The target is a protein-tyrosine-phosphatase from Gammaproteobacteria.

Target sequence: MPSGGHGGRVRNTVSRVFNHILVVCTGNICRSPMAEALLRARLGRRVRQVASAGTGALVGFPADPLAVEVAAEHGLDLSAHRARQVALPLLSSADLILTLDQSHSDWLNRHYPQLRGRVHKLLRWCGNADVQDPYQRPRAAFVQAFTDIEAGVEDWLQRL

Starting minibinder sequence: MSEKMKKAIKEFKEYLKENKLDGFDPKKDIDHIRKTFKLFLHVFRGKPENTEEYFEEFLKSVQ

Co-folded model of the target and the binder:
């Protein structure tokens, strides 16, 4: 450990350009909770907060049991997640808004055109593809959604 | 103002136009424009350490 040669105190801290990232899907129980948890785990202290919300949220509902199960297989705990509706205060506080598919981006751009420069698809760097909605579909759909989410997160990590 | 900063400000103005934001009054919603500017610099233009200084120069340029 260095002596007082560093001035006797460490004043360098990691400066965060991004404090808040918001992930948006429709119901906020399947795709966005998985993406939120993965982003939070991979970014750690590089960002202050990662959150998620829905354009037509099942407000107050926990994450879909299959989302919980698939996320848990990757070491991610969704048990505290409760769905919440997109609202202007939440959107305005976000430095980056990541959407799971084009319909979410279109909805946000229509209702909040001032946010267009901060809304981007999670899969922007993966051909700007959509993460398919796994709701009410077999477990394999949730596995595929998680795989796609993982690819998008990895690409965003290179840019954040 | 450096050439790097001048280029970044010019490119941000084009980014605003591309996103149909060139009609927004920066003074009316400065917090939104600041967030958009910071995101633009870090994701698209190389993550400069003094983002706030760049933003202040952008604001001067649109007075």
């Amino acid at each position: 450990m260095p002596s007082g040669g560093h001035g006797g105190r460490v004043r360098n801290t990691v400066s965060r350009v991004f404090n808040h990232i918001l992930v948006v899907c429709t119901g906020n129980i399947c795709r966005s909770p998985m993406a939120e948890a993965l982003l939070r785990a991979r970014l750690g202290r590089r960002v202050r907060q990662v959150a998620s919300a829905g354009t037509g949220a099942l407000v107050g509902f926990p994450a879909d049991p299959l989302a919980v199960e698939v996320a848990a297989e990757h070491g991610l705990d969704l048990s505290a997640h409760r769905a919440r509706q997109v609202a202007l205060p939440l959107l305005s506080s976000a430095d980056l808004i990541l959407t799971l598919d084009q319909s979410h981006s279109d909805w946000l751009n229509r209702h909040y055109p001032q946010l267009r420069g901060r809304v981007h698809k999670l899969l922007r760097w993966c051909g700007n593809a959509d993460v398919q909605d796994p709701y009410q579909r077999p477990r394999a759909a949730f596995v595929q959604a998680f795989t796609d989410i993982e690819a998008g997160v990895e690409d965003w990590l290179q840019r954040l | 103002m450096s050439e790097k900063m001048k280029k970044a400000i010019k490119e941000f103005k084009e980014y605003l136009k591309e996103n149909k934001l060139d009609g927004f009054d920066p003074k009316k919603d400065i917090d939104h424009i600041r967030k958009t500017f910071k995101l633009f610099l870090h994701v698209f233009r190389g993550k400069p350490e003094n983002t706030e200084e760049y933003f202040e120069e952008f604001l001067k340029s649109v007075q």

All structures and binding outcomes here are a computer model's predictions about the interface, not measurements.

The first design puts tyrosine in place of Phe24, in a binder loop. Predicted affinity is essentially unchanged, so the starting sequence remains the reference, the best design so far and the basis for the next. Neither ring makes a lasting contact with the target, which probably leaves the added hydroxyl with little to do.

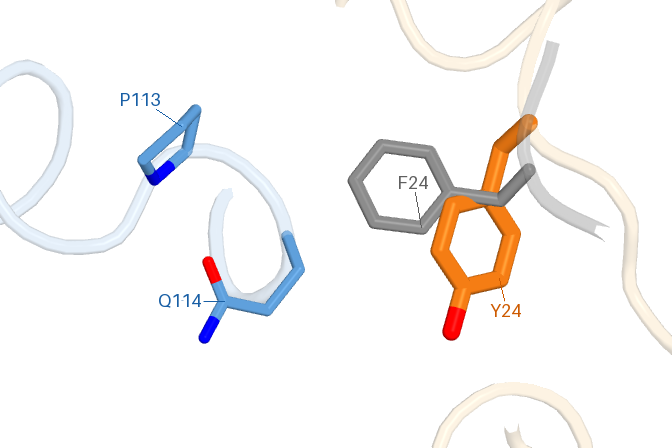
Tyrosine in place of Phe24 near target Pro113 and Gln114, with the old side chain gray, the new one orange and target residues blue. Throughout, dashed lines are the polar contacts of just the one model drawn; the text goes by what most predictions agree on, which may be fewer bonds.

The second design has tyrosine in place of Lys38, glutamate in place of Val43 and phenylalanine in place of Lys47. Predicted affinity is far lower, and the binder has no reliable placement. In the reference, Val43 on helix 2 rests against target Trp125 and Trp156, loop residue Lys47 meets target Arg159, and Lys38 grazes target Val17 and Phe18. A charge beside the tryptophans is a plausible cost, though the substitutions cannot be judged separately.

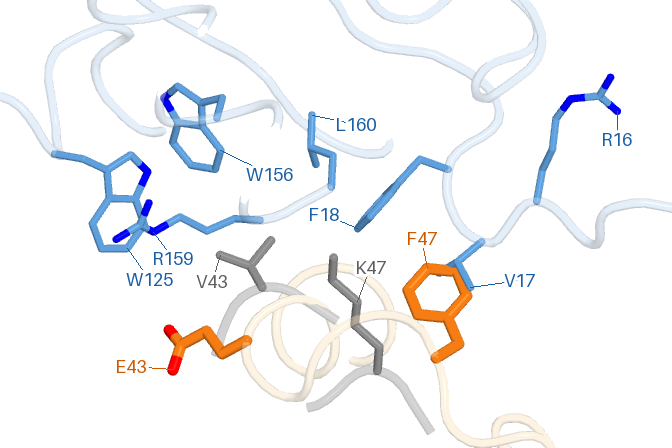
Glutamate and phenylalanine in place of Val43 and Lys47, overlaid on the reference pose near target Trp125, Trp156 and Arg159.

With tryptophan in place of Phe44 on helix 2, the modelled interface deteriorates sharply. The phenylalanine sits against target His120, Arg124 and Trp125, whereas the variant finds no convincing binding position. Both side chains are aromatic, so the larger double ring may simply be the wrong shape.

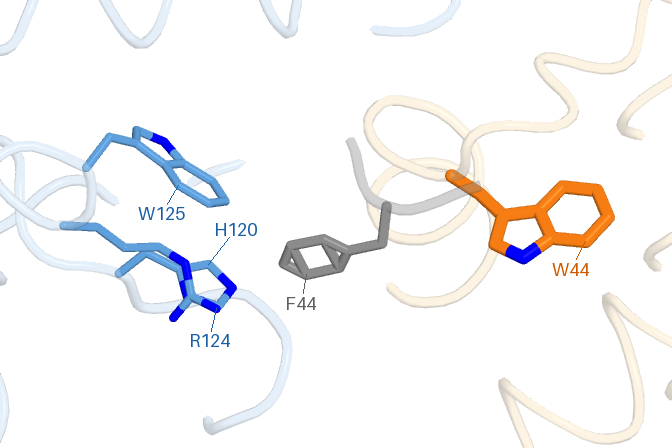
Tryptophan in place of Phe44, overlaid on the reference pose beside target His120, Arg124 and Trp125.

Histidine in place of Thr36, also on helix 2, gives much lower predicted affinity. Threonine lies against target Gly117, where the absence of a side chain lets the helix approach closely. An imidazole ring probably needs more room, although the new complex is too uncertain to show a clash.

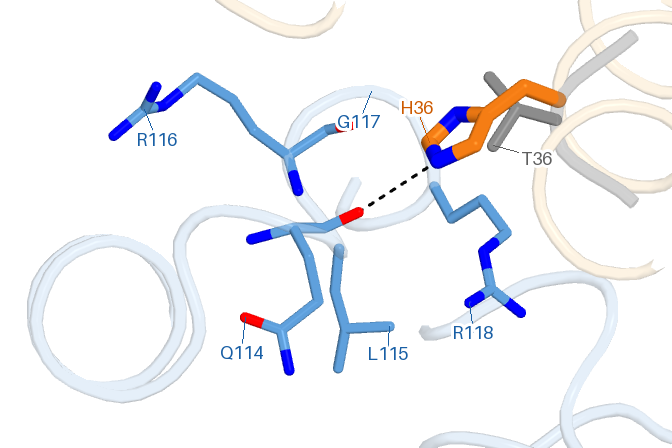
Histidine in place of Thr36, with the target stretch from Gln114 to Arg118.

The fifth design combines aspartate in place of Lys20, proline in place of Thr36 and aspartate in place of Lys47. The modelled interface deteriorates greatly and loses its defined arrangement. In the reference, loop residue Lys20 brushes target Arg116, while Thr36 and Lys47 meet target Gly117 and Arg159. Acids might seem suited to those arginines, but proline could distort helix 2 where it approaches the target. No single cause is isolated.

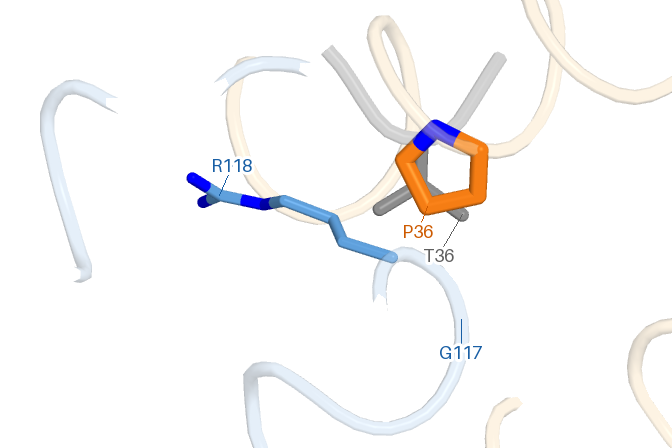
Proline in place of Thr36, near target Gly117 and Arg118.

Next come phenylalanine in place of His32, serine in place of Lys38 and asparagine in place of Lys47. Predicted affinity is lower, with no dependable docking. His32 on helix 2 touches target Leu115 and hydrogen-bonds to target Arg118 and the Gln114 backbone. A phenyl ring can form neither bond, which may matter, but the lysines' contacts with target Val17, Phe18 and Arg159 are also at stake.

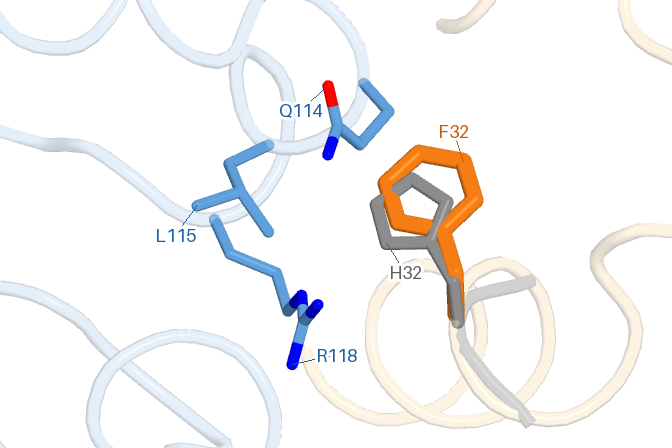
Phenylalanine in place of His32, beside target Gln114, Leu115 and Arg118.

Serine in place of Phe44 leaves predicted affinity far lower and the binder's position unresolved. So small and polar a residue presumably cannot cover target His120, Arg124 and Trp125 as the ring does. Together with the tryptophan result, this suggests a site closely matched to phenylalanine.

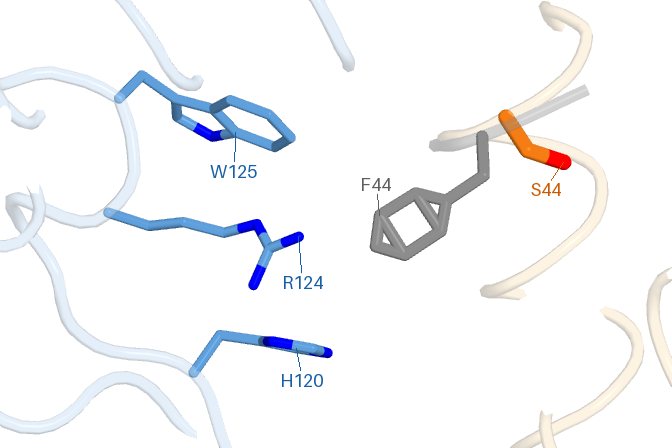
Serine in place of Phe44, overlaid on the reference pose with target His120, Arg124 and Trp125.

The eighth design carries glutamate in place of Lys35 on helix 2. The modelled interface deteriorates severely, leaving no trustworthy contacts. The lysine lies against both target Asp95 and Arg118. Glutamate could in principle pair with the arginine, but repulsion from the aspartate or the loss of lysine's long aliphatic stem may count for more.

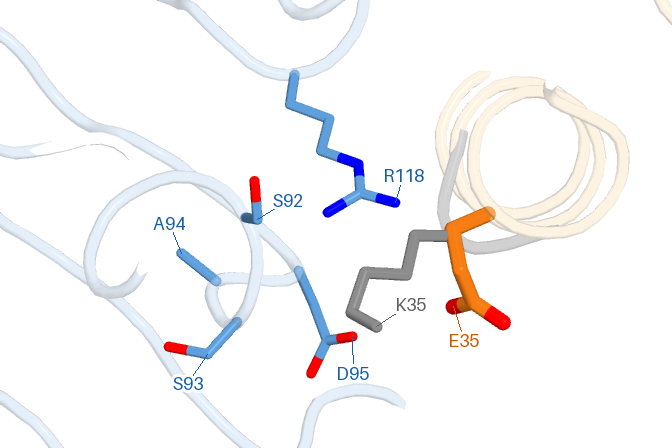
Glutamate in place of Lys35, near target Ser93, Asp95 and Arg118.

With tryptophan in place of Lys38, tyrosine in place of His42 and aspartate in place of Val43, predicted affinity is much lower, and no clear binding mode emerges. In the reference, His42 and, more lightly, Lys38 contact target Val17 and Phe18, while Val43 meets target Trp125 and Trp156. As in the second design, an acid probably suits that nonpolar patch poorly, though the bulky new rings could also contribute.

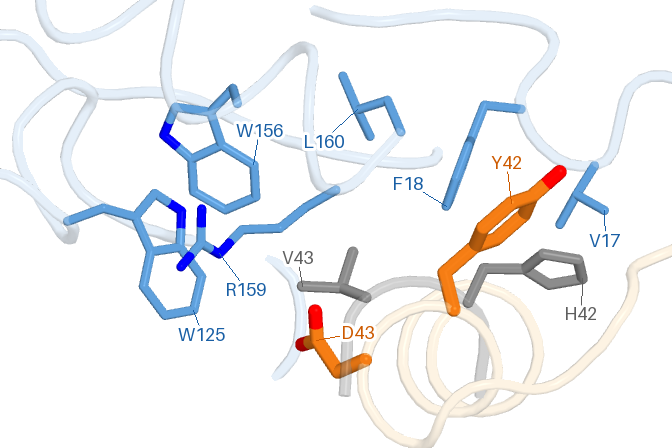
Tyrosine and aspartate in place of His42 and Val43, overlaid on the reference pose near target Val17, Phe18, Trp125 and Trp156.

The tenth design has arginine in place of Lys20, methionine in place of Leu39 and isoleucine in place of Phe44. The modelled interface deteriorates markedly and becomes ill defined. Leu39 on helix 2 normally nestles among target Phe18, Leu96 and Arg118, and Phe44 covers the patch around target His120, while Lys20 is peripheral. Both helix substitutions are nonpolar, which hints that shape matters as well as hydrophobicity, but neither is tested alone.

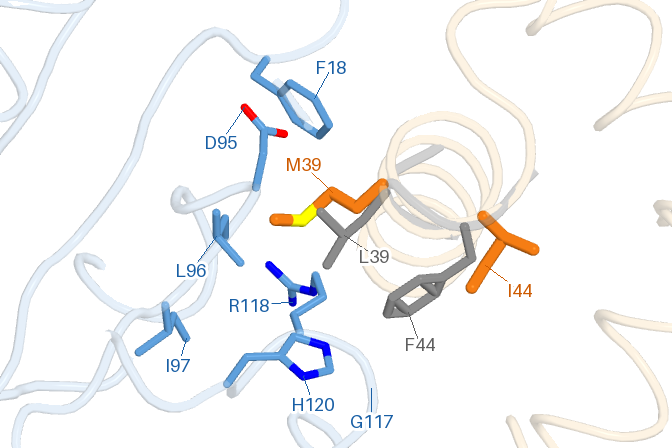
Methionine and isoleucine in place of Leu39 and Phe44, overlaid on the reference pose near target Phe18, Leu96, Arg118 and His120.

Isoleucine in place of Lys20, tryptophan in place of Phe24 and arginine in place of Lys38 together give far lower predicted affinity and an uncertain placement. In the reference, Lys20 only skims target Arg116, Lys38 skims target Val17 and Phe18, and Phe24 has no regular partner. These sparse contacts do not explain so large a loss.

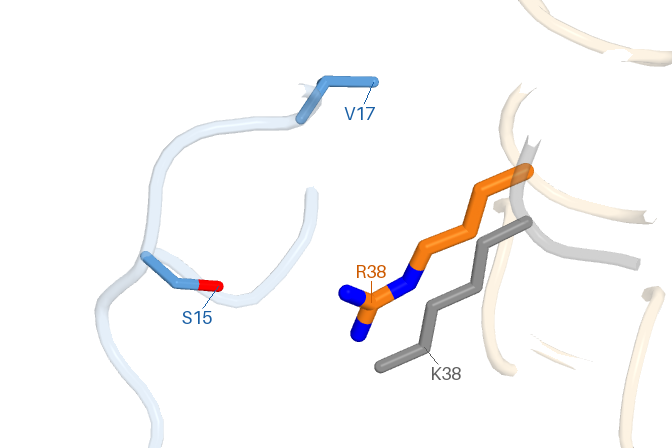
Arginine in place of Lys38, near target Ser15 and Val17.

The twelfth design puts phenylalanine in place of Val43. Predicted affinity is much lower, and the binder no longer settles in one position. Valine fits compactly against target Trp125 and Trp156. Since phenylalanine keeps the nonpolar character, its extra bulk is the likely difficulty.

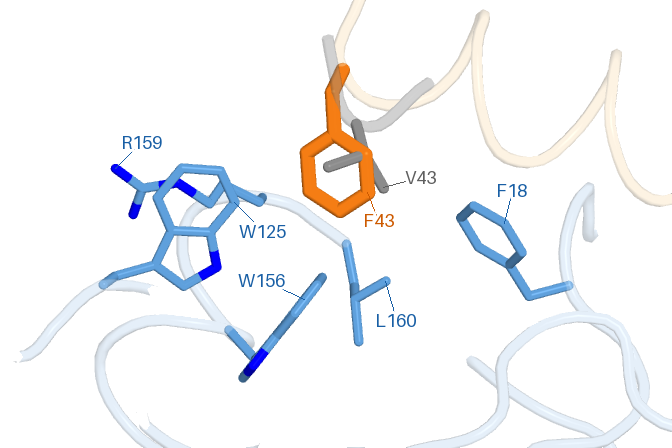
Phenylalanine in place of Val43, overlaid on the reference pose among target Phe18, Trp125 and Trp156.

With histidine in place of Lys35, the modelled interface deteriorates greatly, and the new contacts cannot be read reliably. Histidine is shorter, stiffer and mostly uncharged. Like glutamate, it may lack the reach or the positive charge that suits lysine's place against target Arg118 and beside the acidic Asp95.

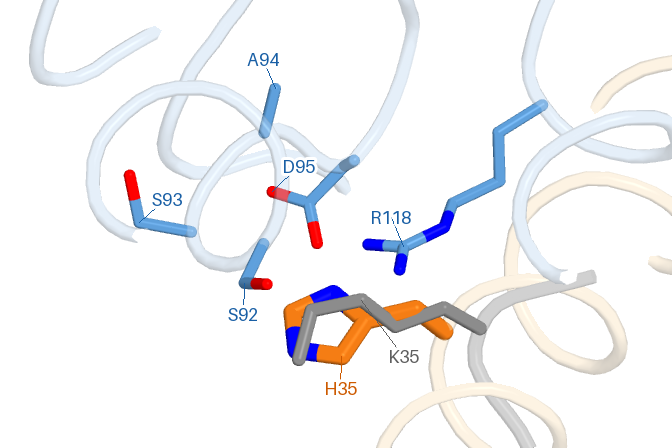
Histidine in place of Lys35, near target Ser93, Asp95 and Arg118.

Serine in place of His32 gives far higher predicted affinity, and this design becomes the reference. Serine keeps the hydrogen bond to target Arg118 but gives up histidine's bond to the target Gln114 backbone and its contact with Leu115. Fewer contacts can therefore accompany a better prediction. A small hydroxyl may serve the arginine with less crowding than a ring, a reading that also fits the earlier design with phenylalanine here.

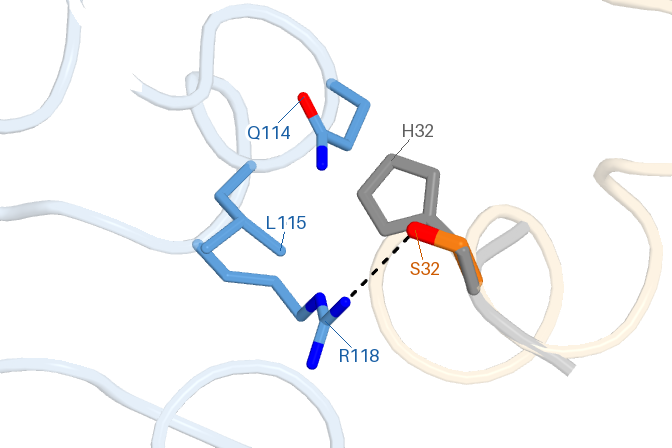
Serine in place of His32, beside target Gln114, Leu115 and Arg118.

Keeping Ser32, the next design adds serine in place of Pro48, methionine in place of Thr51 and leucine in place of Glu52. The modelled interface improves, and all three pass into the reference. None of the old residues has a steady target contact. Now Ser48 in the loop and Met51 on helix 3 lightly touch target Val17, while Leu52 stays clear. Binder His42 also gains a hydrogen bond to the backbone of target Arg159. Replacing proline may let this region settle differently, but the credit cannot be divided.

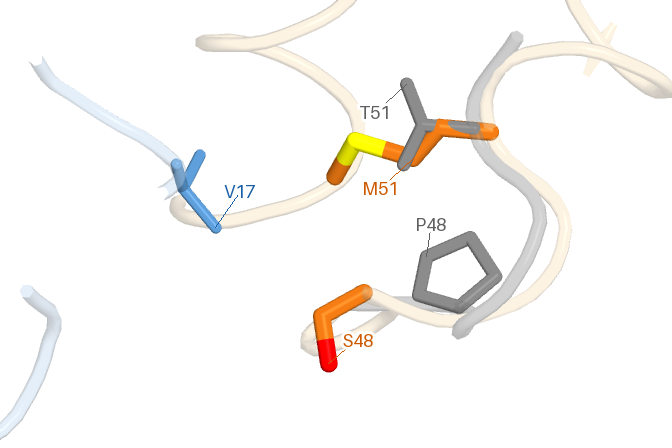
Serine and methionine in place of Pro48 and Thr51, near target Val17.

On that reference, the sixteenth design has methionine in place of Leu16, proline in place of Ile30 and phenylalanine in place of Lys38. Predicted affinity is higher, and the substitutions are kept. Position 16 on helix 1 and position 30 on helix 2 make no steady target contact before or after. Lys38, which by now lies against target Val17 and hydrogen-bonds to its backbone, gives way to a ring that only grazes it. Elsewhere, binder Phe24 comes to rest on target Pro113, and binder Lys35 draws close to the like charge of target Arg118. The new packing may outweigh the costs, but these mixed changes do not clearly explain the gain.

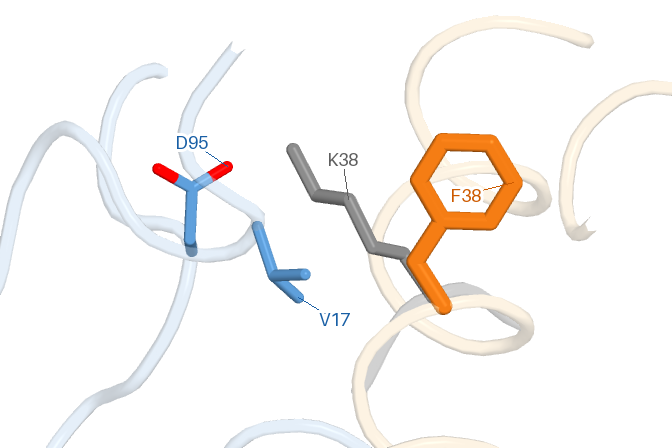
Phenylalanine in place of Lys38, near target Val17 and Asp95.

This last design is the best overall, with far higher predicted affinity than the start. It carries Met16, Pro30, Ser32, Phe38, Ser48, Met51 and Leu52.

Final sequence: MSEKMKKAIKEFKEYMKENKLDGFDPKKDPDSIRKTFFLFLHVFRGKSENMLEYFEEFLKSVQ

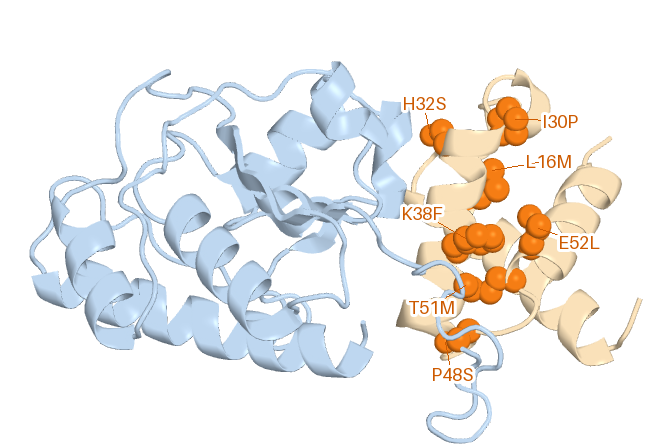
The whole final complex, with the target pale blue, the binder pale orange and side chains that differ from the start as orange spheres.

Against this target, the predictions favor a closely fitted nonpolar face on binder helix 2. It needs leucine at 39 for target Phe18, Leu96 and Arg118, a compact valine at 43 for target Phe18, Trp125 and Trp156, and phenylalanine at 44 for target His120, Arg124 and Trp125. Around target Gly117 and Arg118, they favor a small hydrogen-bonding serine at 32, the only substitution to give a gain alone, along with a long, flexible lysine at 35 and a small threonine at 36.

At the edges of the modelled interface, binder Tyr15 hydrogen-bonds to target His120 and the Gly117 backbone, binder residues 19 to 21 and Phe24 line the target from Pro113 to Gly117, and binder His42 and Met51 cover target Val17. Their individual contributions are not established.

The predictions argue against histidine at 36, phenylalanine at 43, tryptophan or serine at 44, and glutamate or histidine at 35. Acids at 43, proline at 36 and phenylalanine at 32 also look best avoided, though that evidence comes only from combined substitutions.